# Fitting a small helical binder to an Hpt domain

How does a protein cover an oily surface without stranding the polar groups around it? This site, on an Hpt domain-containing protein from Magnetococcales, mixes leucines and phenylalanines with glycines, threonines and charged side chains. Burying nonpolar surface is generally favourable, but a polar group stripped of water needs a new partner.

The target sequence: MSSQGGERCINHEKLHHLRLETGTGFERVLALFLKNLPGRLSALSEAWLGNDRLLLRQTAHKLKGTSATFCADDFSLLCAQLEKSAEEAPAEHIEQLLQQVAAEGEQVRIALHDLLLQTLAER

The starting minibinder, of 91 residues: SLERTILKFFDAMARLGEKNSEEVAANLAHYFIKFKKAIGGNEDKVEALIYVLMDFFDVDDDDIKKEFLDAIKNDDEEKLVELLKKAAEKA

The two are predicted to dock like this:
């Protein structure tokens, strides 16, 4: 899945172009995104466990935006679905989406971490 | 190209985090508007970049996000500079 998840998991063409034009800004922003991603994923689960559907929506909305900038389109789409569903969907639906977001989030972490290491090595 | 504009935006954003001045904020505002024009004003893509900026400066305020979006939609560089300096003050 991860080895074959190019267009589904990470848009390789977008990332390829970004890698070719790396600067200190790109590396710093990507590193920060990766640093924050586990906490952002936990924040989704915490909002749900705390029965805070508005916070769940707001957190998903922000994660949708930040992940899209790094060409994590499949992950961003899942975050968008969670955002859309957060306030009114049945609990079973939310819980299924949270599982999908966590799984795709881990794939994004792996792929973007590899990109960061590759970009740093190419300096 | 769009990729080059994004990379320039990231560099300008990092620079603002290092030095919060009118000149540096104006430079970042310039690349923000250039990005918006390069993508034909696509609101979702503009909003996505706003969230990256807000995360970079540790700003979590939906009203500020809406102000950024409005300023960019109206090509209001003066307001955008004000918002950028405000966002970077948390550093």
């Amino acid at each position: 899945m991860s080895s074959q998840g190019g267009e589904r998991c990470i848009n390789h063409e977008k990332l390829h172009h970004l890698r070719l034009e790396t600067g200190t800004g790109f590396e710093r922003v990507l590193a920060l995104f990766l640093k924050n991603l586990p906490g952002r994923l936990s924040a989704l689960s915490e909002a749900w466990l705390g029965n805070d559907r508005l916070l769940l929506r707001q957190t998903a909305h922000k994660l949708k935006g930040t992940s899209a900038t790094f060409c994590a389109d499949d992950f961003s789409l899942l975050c968008a679905q969670l955002e859309k569903s957060a306030e009114e969907a049945p609990a079973e639906h939310i819980e299924q989406l949270l599982q999908q977001v966590a799984a795709e989030g881990e794939q994004v972490r792996i792929a973007l971490h590899d990109l960061l290491l590759q970009t740093l090595a190419e300096r | 190209s769009l990729e080059r504009t994004i990379l320039k935006f990231f560099d300008a954003m990092a620079r603002l985090g290092e030095k919060n001045s009118e000149e540096v904020a104006a430079n970042l505002a310039h690349y923000f508007i250039k990005f918006k024009k390069a993508i034909g004003g696509n609101e979702d893509k503009v909003e996505a970049l706003i969230y990256v900026l807000m995360d970079f400066f540790d700003v979590d305020d939906d009203d500020i996000k809406k102000e950024f979006l409005d300023a960019i939609k109206n090509d209001d560089e003066e307001k955008l500079v004000e918002l950028l300096k405000k966002a970077a003050e948390k550093a």

All the structures and binding effects here are predicted by computation, and none is measured. Each variant is built on the best design so far, the incumbent, and compared with it. Replacements are always in the binder.

## Helix 3 and its neighbours

How does predicted affinity change with threonine in place of Val52?

Result: It holds about steady, and the incumbent stays. In helix 3, Val52 packs against the target's Thr66 and Thr69. Threonine, similar in shape, keeps the Thr69 contact and adds a hydrogen bond there, but loses Thr66. The gain and loss may cancel.

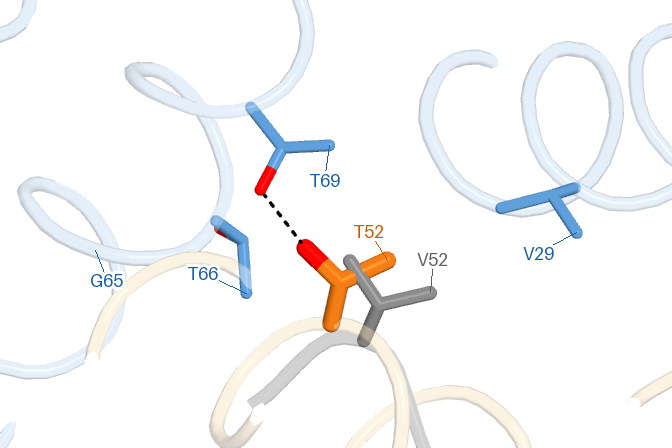
Threonine in place of Val52 near target Thr66 and Thr69, with the old side chain gray, the new one orange and target residues blue. Each close-up shows one of several predicted models, with close polar atoms joined by dashes; the text goes by what most predictions agree on, which may be fewer bonds.

Where does a variant with glutamine in place of Glu47 and tyrosine in place of Val52 stand?

Result: Far behind the incumbent in predicted binding, with no reliable bound structure. Glu47, also in helix 3, normally hydrogen-bonds to target His61. Removing its charge may matter, as may forcing a ring into valine's space; the pair cannot tell us which.

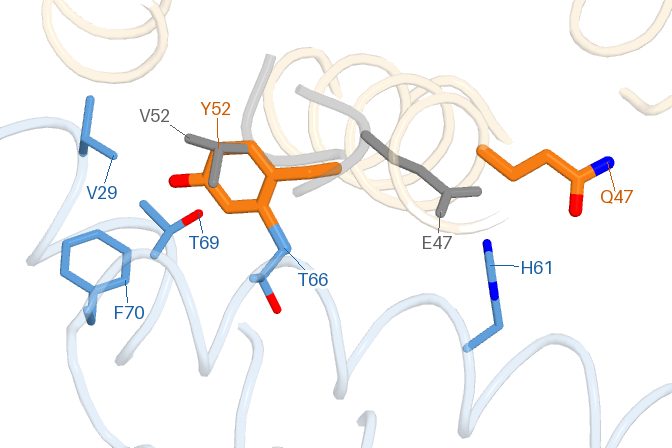
Tyrosine in place of Val52 and glutamine in place of Glu47, with target His61, Thr66 and Thr69.

Should we expect glutamine in place of Glu3, with isoleucine in place of Phe56, to leave binding intact or change it?

Result: Change it, much for the worse, and the predicted placement becomes uncertain. Glu3 in helix 1 only grazes target Leu18, while Phe56 in helix 3 rests on target Val29 and Leu32. Losing that ring is the likelier cause, though it is not tested alone.

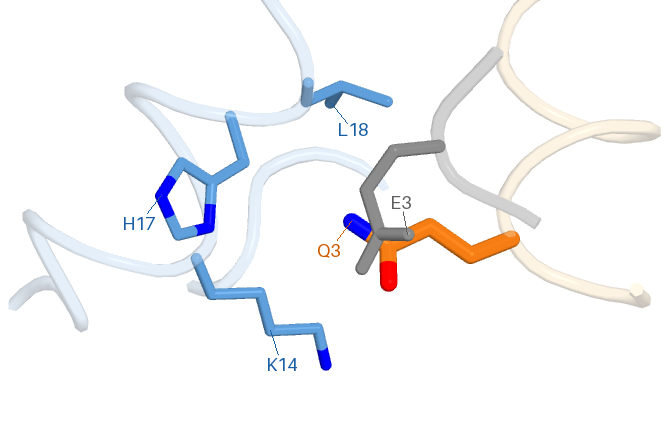
Glutamine in place of Glu3, near target Lys14, His17 and Leu18.

## Helix 1 and the target's glycine-containing turn

Could leucine in place of Phe10, with leucine in place of Asp60, cost the binder some grip?

Result: Yes, the predicted grip loosens greatly, leaving no trustworthy arrangement of the complex. Phe10 in helix 1 spans the target's Gly25, Phe26, Val29 and Thr69, and the loop residue Asp60 forms a salt bridge with target Lys62. Leucine offers neither the broad ring nor the charge.

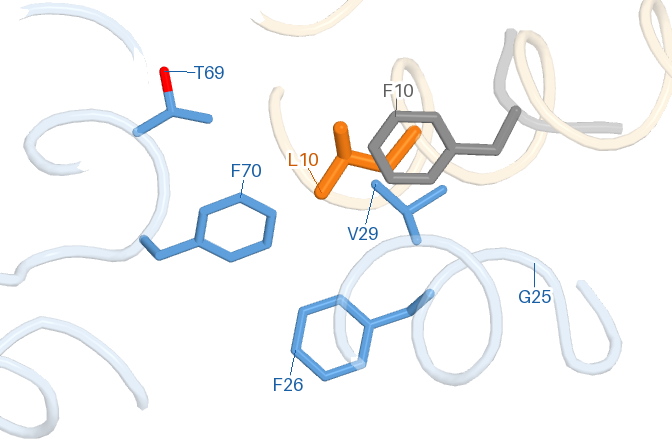
Leucine in place of Phe10, among target Gly25, Phe26, Val29 and Thr69.

Is serine in place of Glu3, with tyrosine in place of Asp11, a favourable change?

Result: No, it is predicted to be highly unfavourable, and the binder cannot be placed with confidence. Glu3 makes little contact, but Asp11 in helix 1 hydrogen-bonds to the backbone of target Gly25. A compact carboxylate suits exposed backbone NH groups, and a bulky phenol may be a poor substitute.

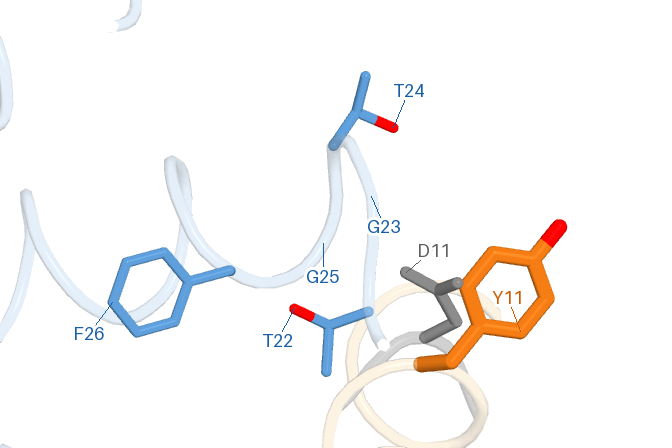
Tyrosine in place of Asp11, beside target residues Thr22 through Phe26.

What happens to predicted affinity with lysine in place of Ile6?

Result: It rises, and this variant becomes the incumbent. Ile6 in helix 1 has no lasting contact with the target, whereas lysine hydrogen-bonds to the backbone of target Thr69. Carbonyls near the end of a helix often lack partners, which may explain the benefit. The gain comes despite losing the bridge from binder Asp60 to target Lys62.

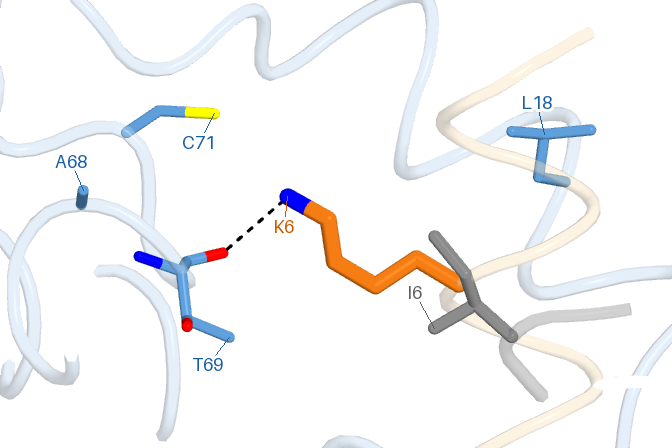
Lysine in place of Ile6, near target Ala68, Thr69 and Cys71.

How does a variant with glutamate in place of Leu7 and valine in place of Asp11 compare with the incumbent?

Result: It trails far behind in predicted binding, with no dependable structure. Leu7 in helix 1 packs on target Leu18 and Phe26, while Asp11 now bonds to the backbone of target Gly23 and Gly25. The pair puts charge where there was oily packing and hydrocarbon where there were hydrogen bonds. Either could be costly.

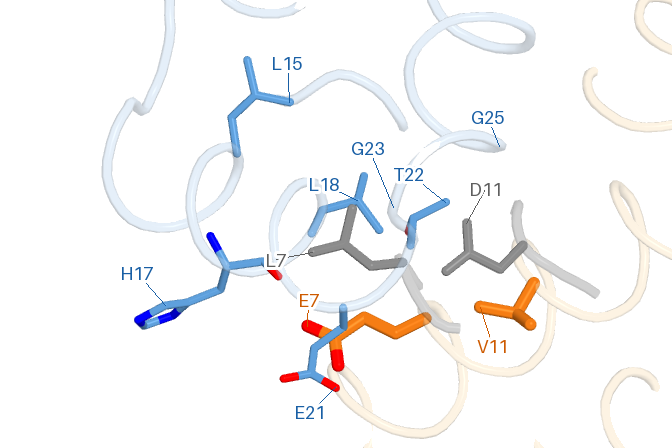
Glutamate in place of Leu7 and valine in place of Asp11, near target Leu18, Gly23 and Gly25.

## Along the two contact helices

Should glycine in place of Ala48 preserve binding or alter it?

Result: Alter it for the better, by prediction, giving a new incumbent. The methyl of Ala48 in helix 3 sits against target Gly65. Glycine only brushes target Gly65, Thr66 and Thr69, but binder Tyr51 gains packing on Thr66. Removing the methyl may let the helices settle together, outweighing glycine's usual cost to helix stability.

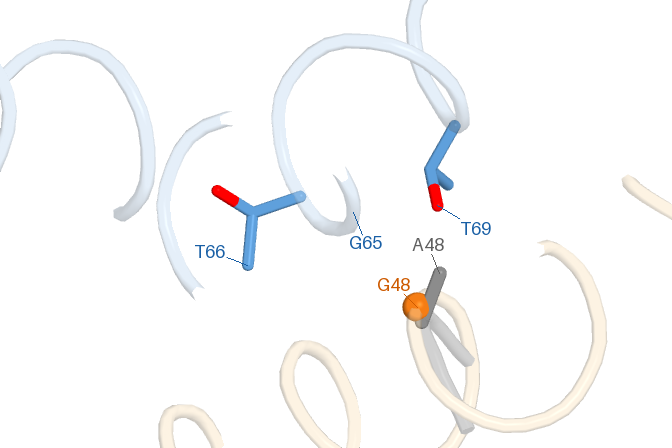
Glycine in place of Ala48, opposite target Gly65, Thr66 and Thr69.

Could tyrosine in place of Arg4, with aspartate in place of Glu47, loosen the grip?

Result: No, the predicted grip stays much as before, and the incumbent remains. In helix 1, tyrosine keeps Arg4's packing on target Leu18 but gives up its salt bridge to target Glu21. Aspartate keeps the hydrogen bond to target His61 without the packing, and binder Tyr51 loses target Thr66. These losses cost surprisingly little.

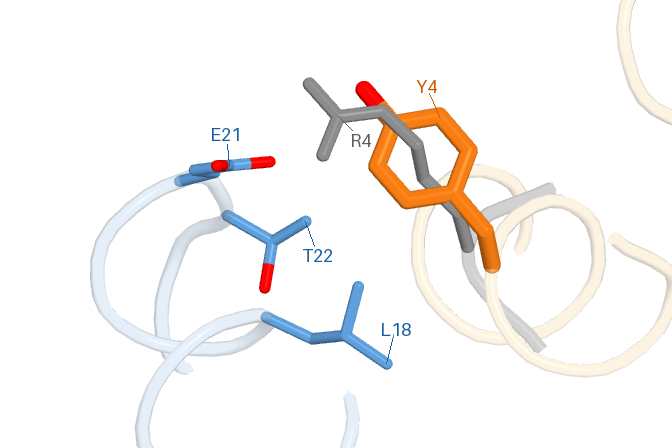
Tyrosine in place of Arg4, near target Leu18, Glu21 and Thr22.

Does alanine in place of Ser1, with glutamine in place of Leu7, favour binding?

Result: No, the prediction is unfavourable. Neither residue at the binder's first position makes steady contact. Leu7 packs on target Leu15, Leu18 and Phe26, whereas glutamine just skims target Leu18 and Glu21. Binder Arg4 also loses target Leu18, and binder Asp11 its bond to target Gly23. A polar amide probably suits this oily patch poorly.

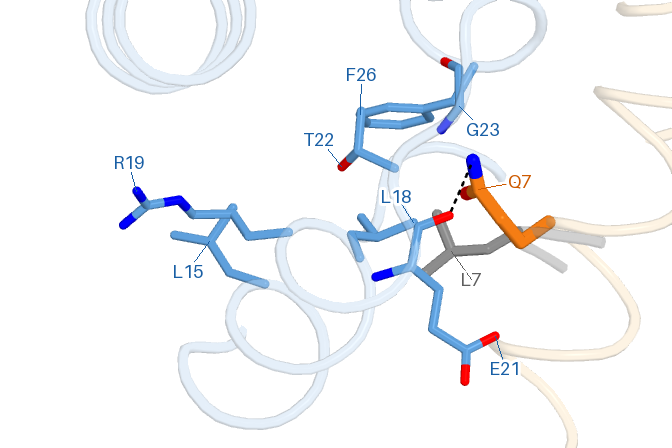
Glutamine in place of Leu7, near target Leu15, Leu18, Glu21 and Phe26.

How does predicted affinity respond to threonine in place of Ala14 and alanine in place of Glu89?

Result: It rises, and both replacements pass into the incumbent. Ala14 in helix 1 scarcely reaches target Gly25 and Arg28; the larger threonine packs on Arg28, while binder Phe56 loses its contact there. Position 89, in helix 5, has no steady target contact either way. Threonine offers the visible explanation, but the credit cannot be separated.

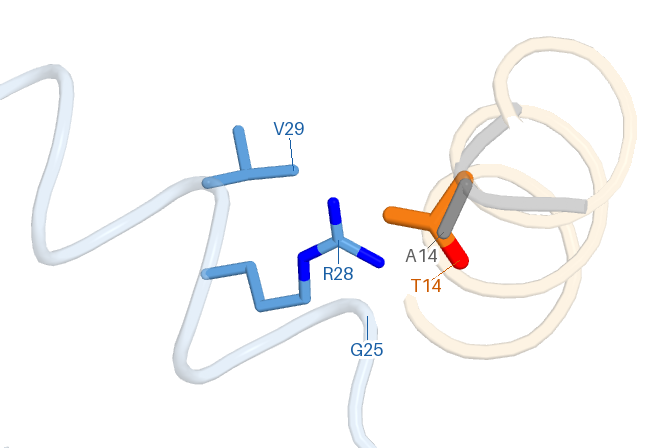
Threonine in place of Ala14, near target Gly25, Arg28 and Val29.

## The surface around target His61

Where does aspartate in place of Tyr51 leave the binder?

Result: Far behind the incumbent in predicted binding. Tyr51 in helix 3 lies across the target's His61, Lys62 and Thr66. Aspartate hardly reaches Lys62 or Thr66, and binder Asp11 loses its bond to target Gly23. Even beside a lysine, a negative charge apparently cannot replace the ring's broad surface.

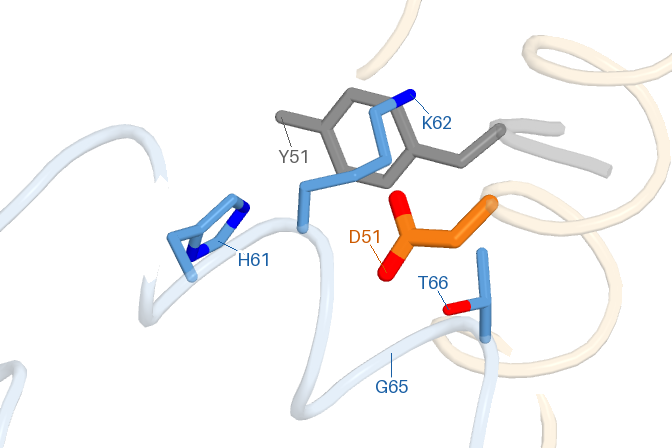
Aspartate in place of Tyr51, near target His61, Lys62 and Thr66.

Should we expect binding to stay the same with lysine in place of Glu47?

Result: No, predicted binding worsens. Glu47 both packs on and hydrogen-bonds to target His61, which lysine only grazes. Since aspartate keeps that bond in an earlier variant that holds level, the histidine seems to prefer an acidic partner. Nearby target lysines may also repel a positive charge.

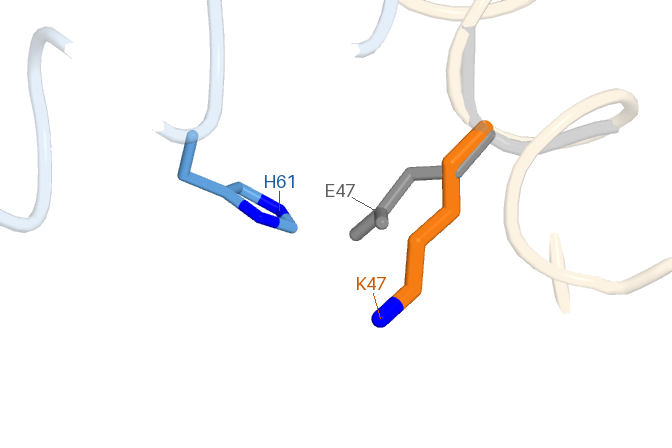
Lysine in place of Glu47, beside target His61.

## The nonpolar patch and target Thr69

Might phenylalanine in place of Leu7, with histidine in place of Asp11, cost some grip?

Result: Yes, the predicted grip loosens. Phenylalanine keeps leucine's contacts with target Leu18 and Phe26 and adds target Ile10, Leu15 and Thr22. Histidine packs on target Thr22 and Gly23 but lacks aspartate's backbone bond to Gly23. That loss may outweigh the extra packing, or the larger ring at position 7 may itself fit poorly.

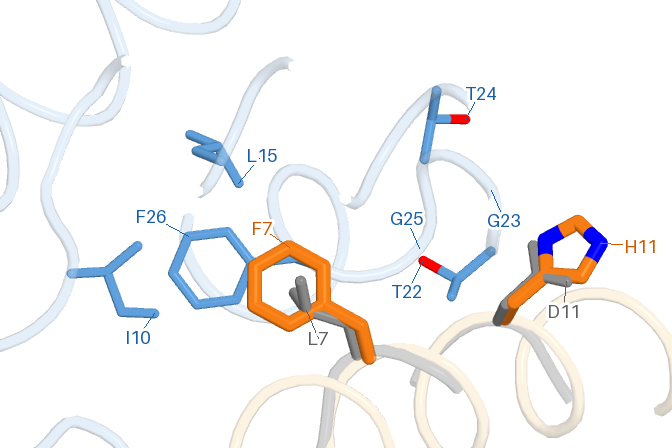
Phenylalanine in place of Leu7 and histidine in place of Asp11, near target Leu15, Thr22, Gly23 and Phe26.

Is glutamine in place of Lys6 favourable for binding?

Result: No, it is predicted to be unfavourable. The hydrogen bond to the backbone of target Thr69 disappears, leaving faint contact with target Cys9, Ile10 and Thr69. Glutamine can donate hydrogen bonds but is shorter and neutral, so lysine's reach, charge or both probably matter.

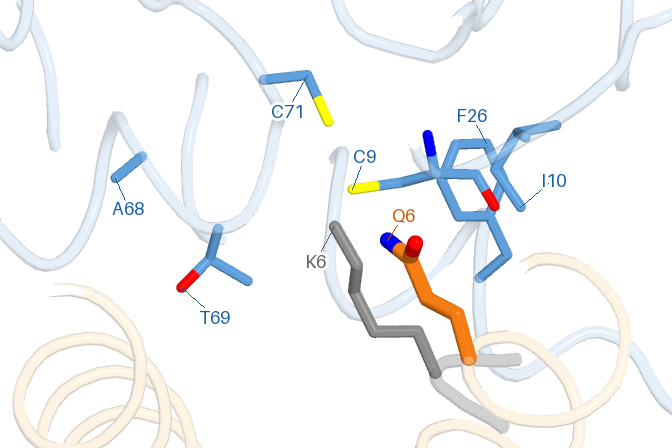
Glutamine in place of Lys6, near target Cys9, Ile10 and Thr69.

What does tryptophan in place of Val52 do to predicted affinity?

Result: It falls sharply. Beyond valine's partners, target Thr66 and Thr69, tryptophan reaches target Val29, Leu32, Phe33 and Phe70, and it hydrogen-bonds to Thr69 and the Thr66 backbone. But binder Phe10 loses target Gly25, Phe26 and Phe70. The indole appears to crowd out its neighbour, consistent with threonine being tolerated here and the tyrosine-containing variant faring badly.

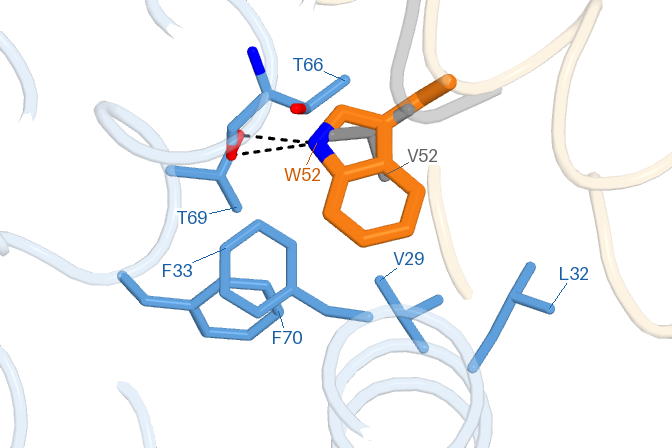
Tryptophan in place of Val52, among target Val29, Leu32, Phe33, Thr66, Thr69 and Phe70.

## Around target Arg28

Where does a variant with aspartate in place of Glu18 and glutamate in place of Asp70 stand?

Result: About level in predicted binding, so the incumbent stays. At binder position 18 in helix 1, either acid forms a salt bridge with target Arg28, whose flexibility probably absorbs the difference in length. Position 70, in helix 4, has no lasting target contact with either residue.

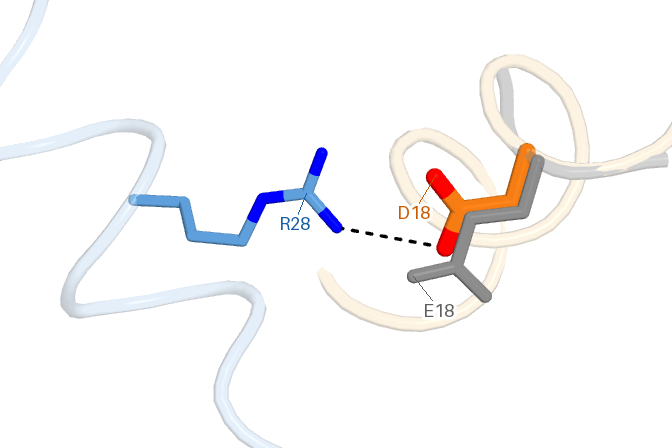
Aspartate in place of Glu18, beside target Arg28.

Should leucine in place of Asp11, with glutamate in place of Thr14, leave binding intact or change it?

Result: Change it, much for the worse, according to the prediction. Glutamate keeps threonine's packing on target Arg28, adds a salt bridge there, and hydrogen-bonds to target Thr24 and the Gly25 backbone. Leucine, however, loses aspartate's hold on target Gly23 and finds no steady partner. Binder Glu3 gains target His17, and binder Arg4 and Leu7 pack on target Glu21, while binder Phe10 loses target Phe70. Helix 1 may have shifted without its aspartate, though either replacement could be responsible.

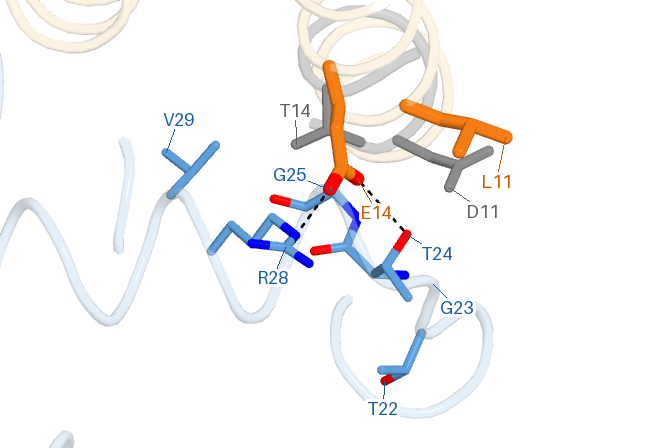
Glutamate in place of Thr14 and leucine in place of Asp11, near target Gly23, Thr24, Gly25 and Arg28.

## What this target wants from a binder

The best design carries lysine in place of Ile6, threonine in place of Ala14, glycine in place of Ala48 and alanine in place of Glu89. Its predicted binding is far better than the starting design's, and its interface is modelled with confidence.

Its sequence: SLERTKLKFFDAMTRLGEKNSEEVAANLAHYFIKFKKAIGGNEDKVEGLIYVLMDFFDVDDDDIKKEFLDAIKNDDEEKLVELLKKAAAKA

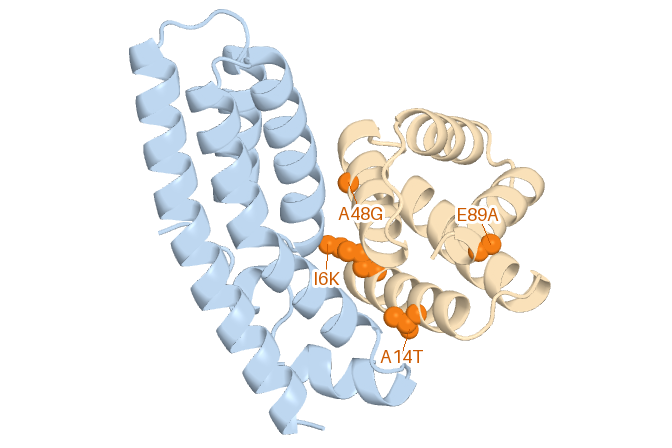
The whole final complex, with the target pale blue, the binder pale orange and side chains that differ from the start as orange spheres.

The predictions favour a nonpolar centre, with binder Leu7, Phe10 and Phe56 covering the target's Leu18, Phe26, Val29 and Leu32, although the evidence for each comes from paired replacements. On helix 3, they favour tyrosine's broad ring at position 51, glycine at 48, and a small branched side chain, valine or threonine, at 52.

Around that centre, they favour lysine at binder position 6 for the backbone of target Thr69, and aspartate at 11 for the backbone near target Gly23. Every variant lacking Asp11 is predicted to bind worse, though each carries a second replacement. Acids of either length appear to serve at binder positions 47 and 18, facing target His61 and Arg28 respectively, and threonine at 14 packs on Arg28. The final model also has salt bridges from binder Asp55 to target Arg40 and Lys62, and from binder Asp44 to target Lys64, but neither aspartate is tested.

The predictions argue against polar side chains at binder position 7, lysine at 47, aspartate at 51 and large rings at 52. Above all, they discourage adding contacts at the expense of those that Phe10 and Asp11 already make.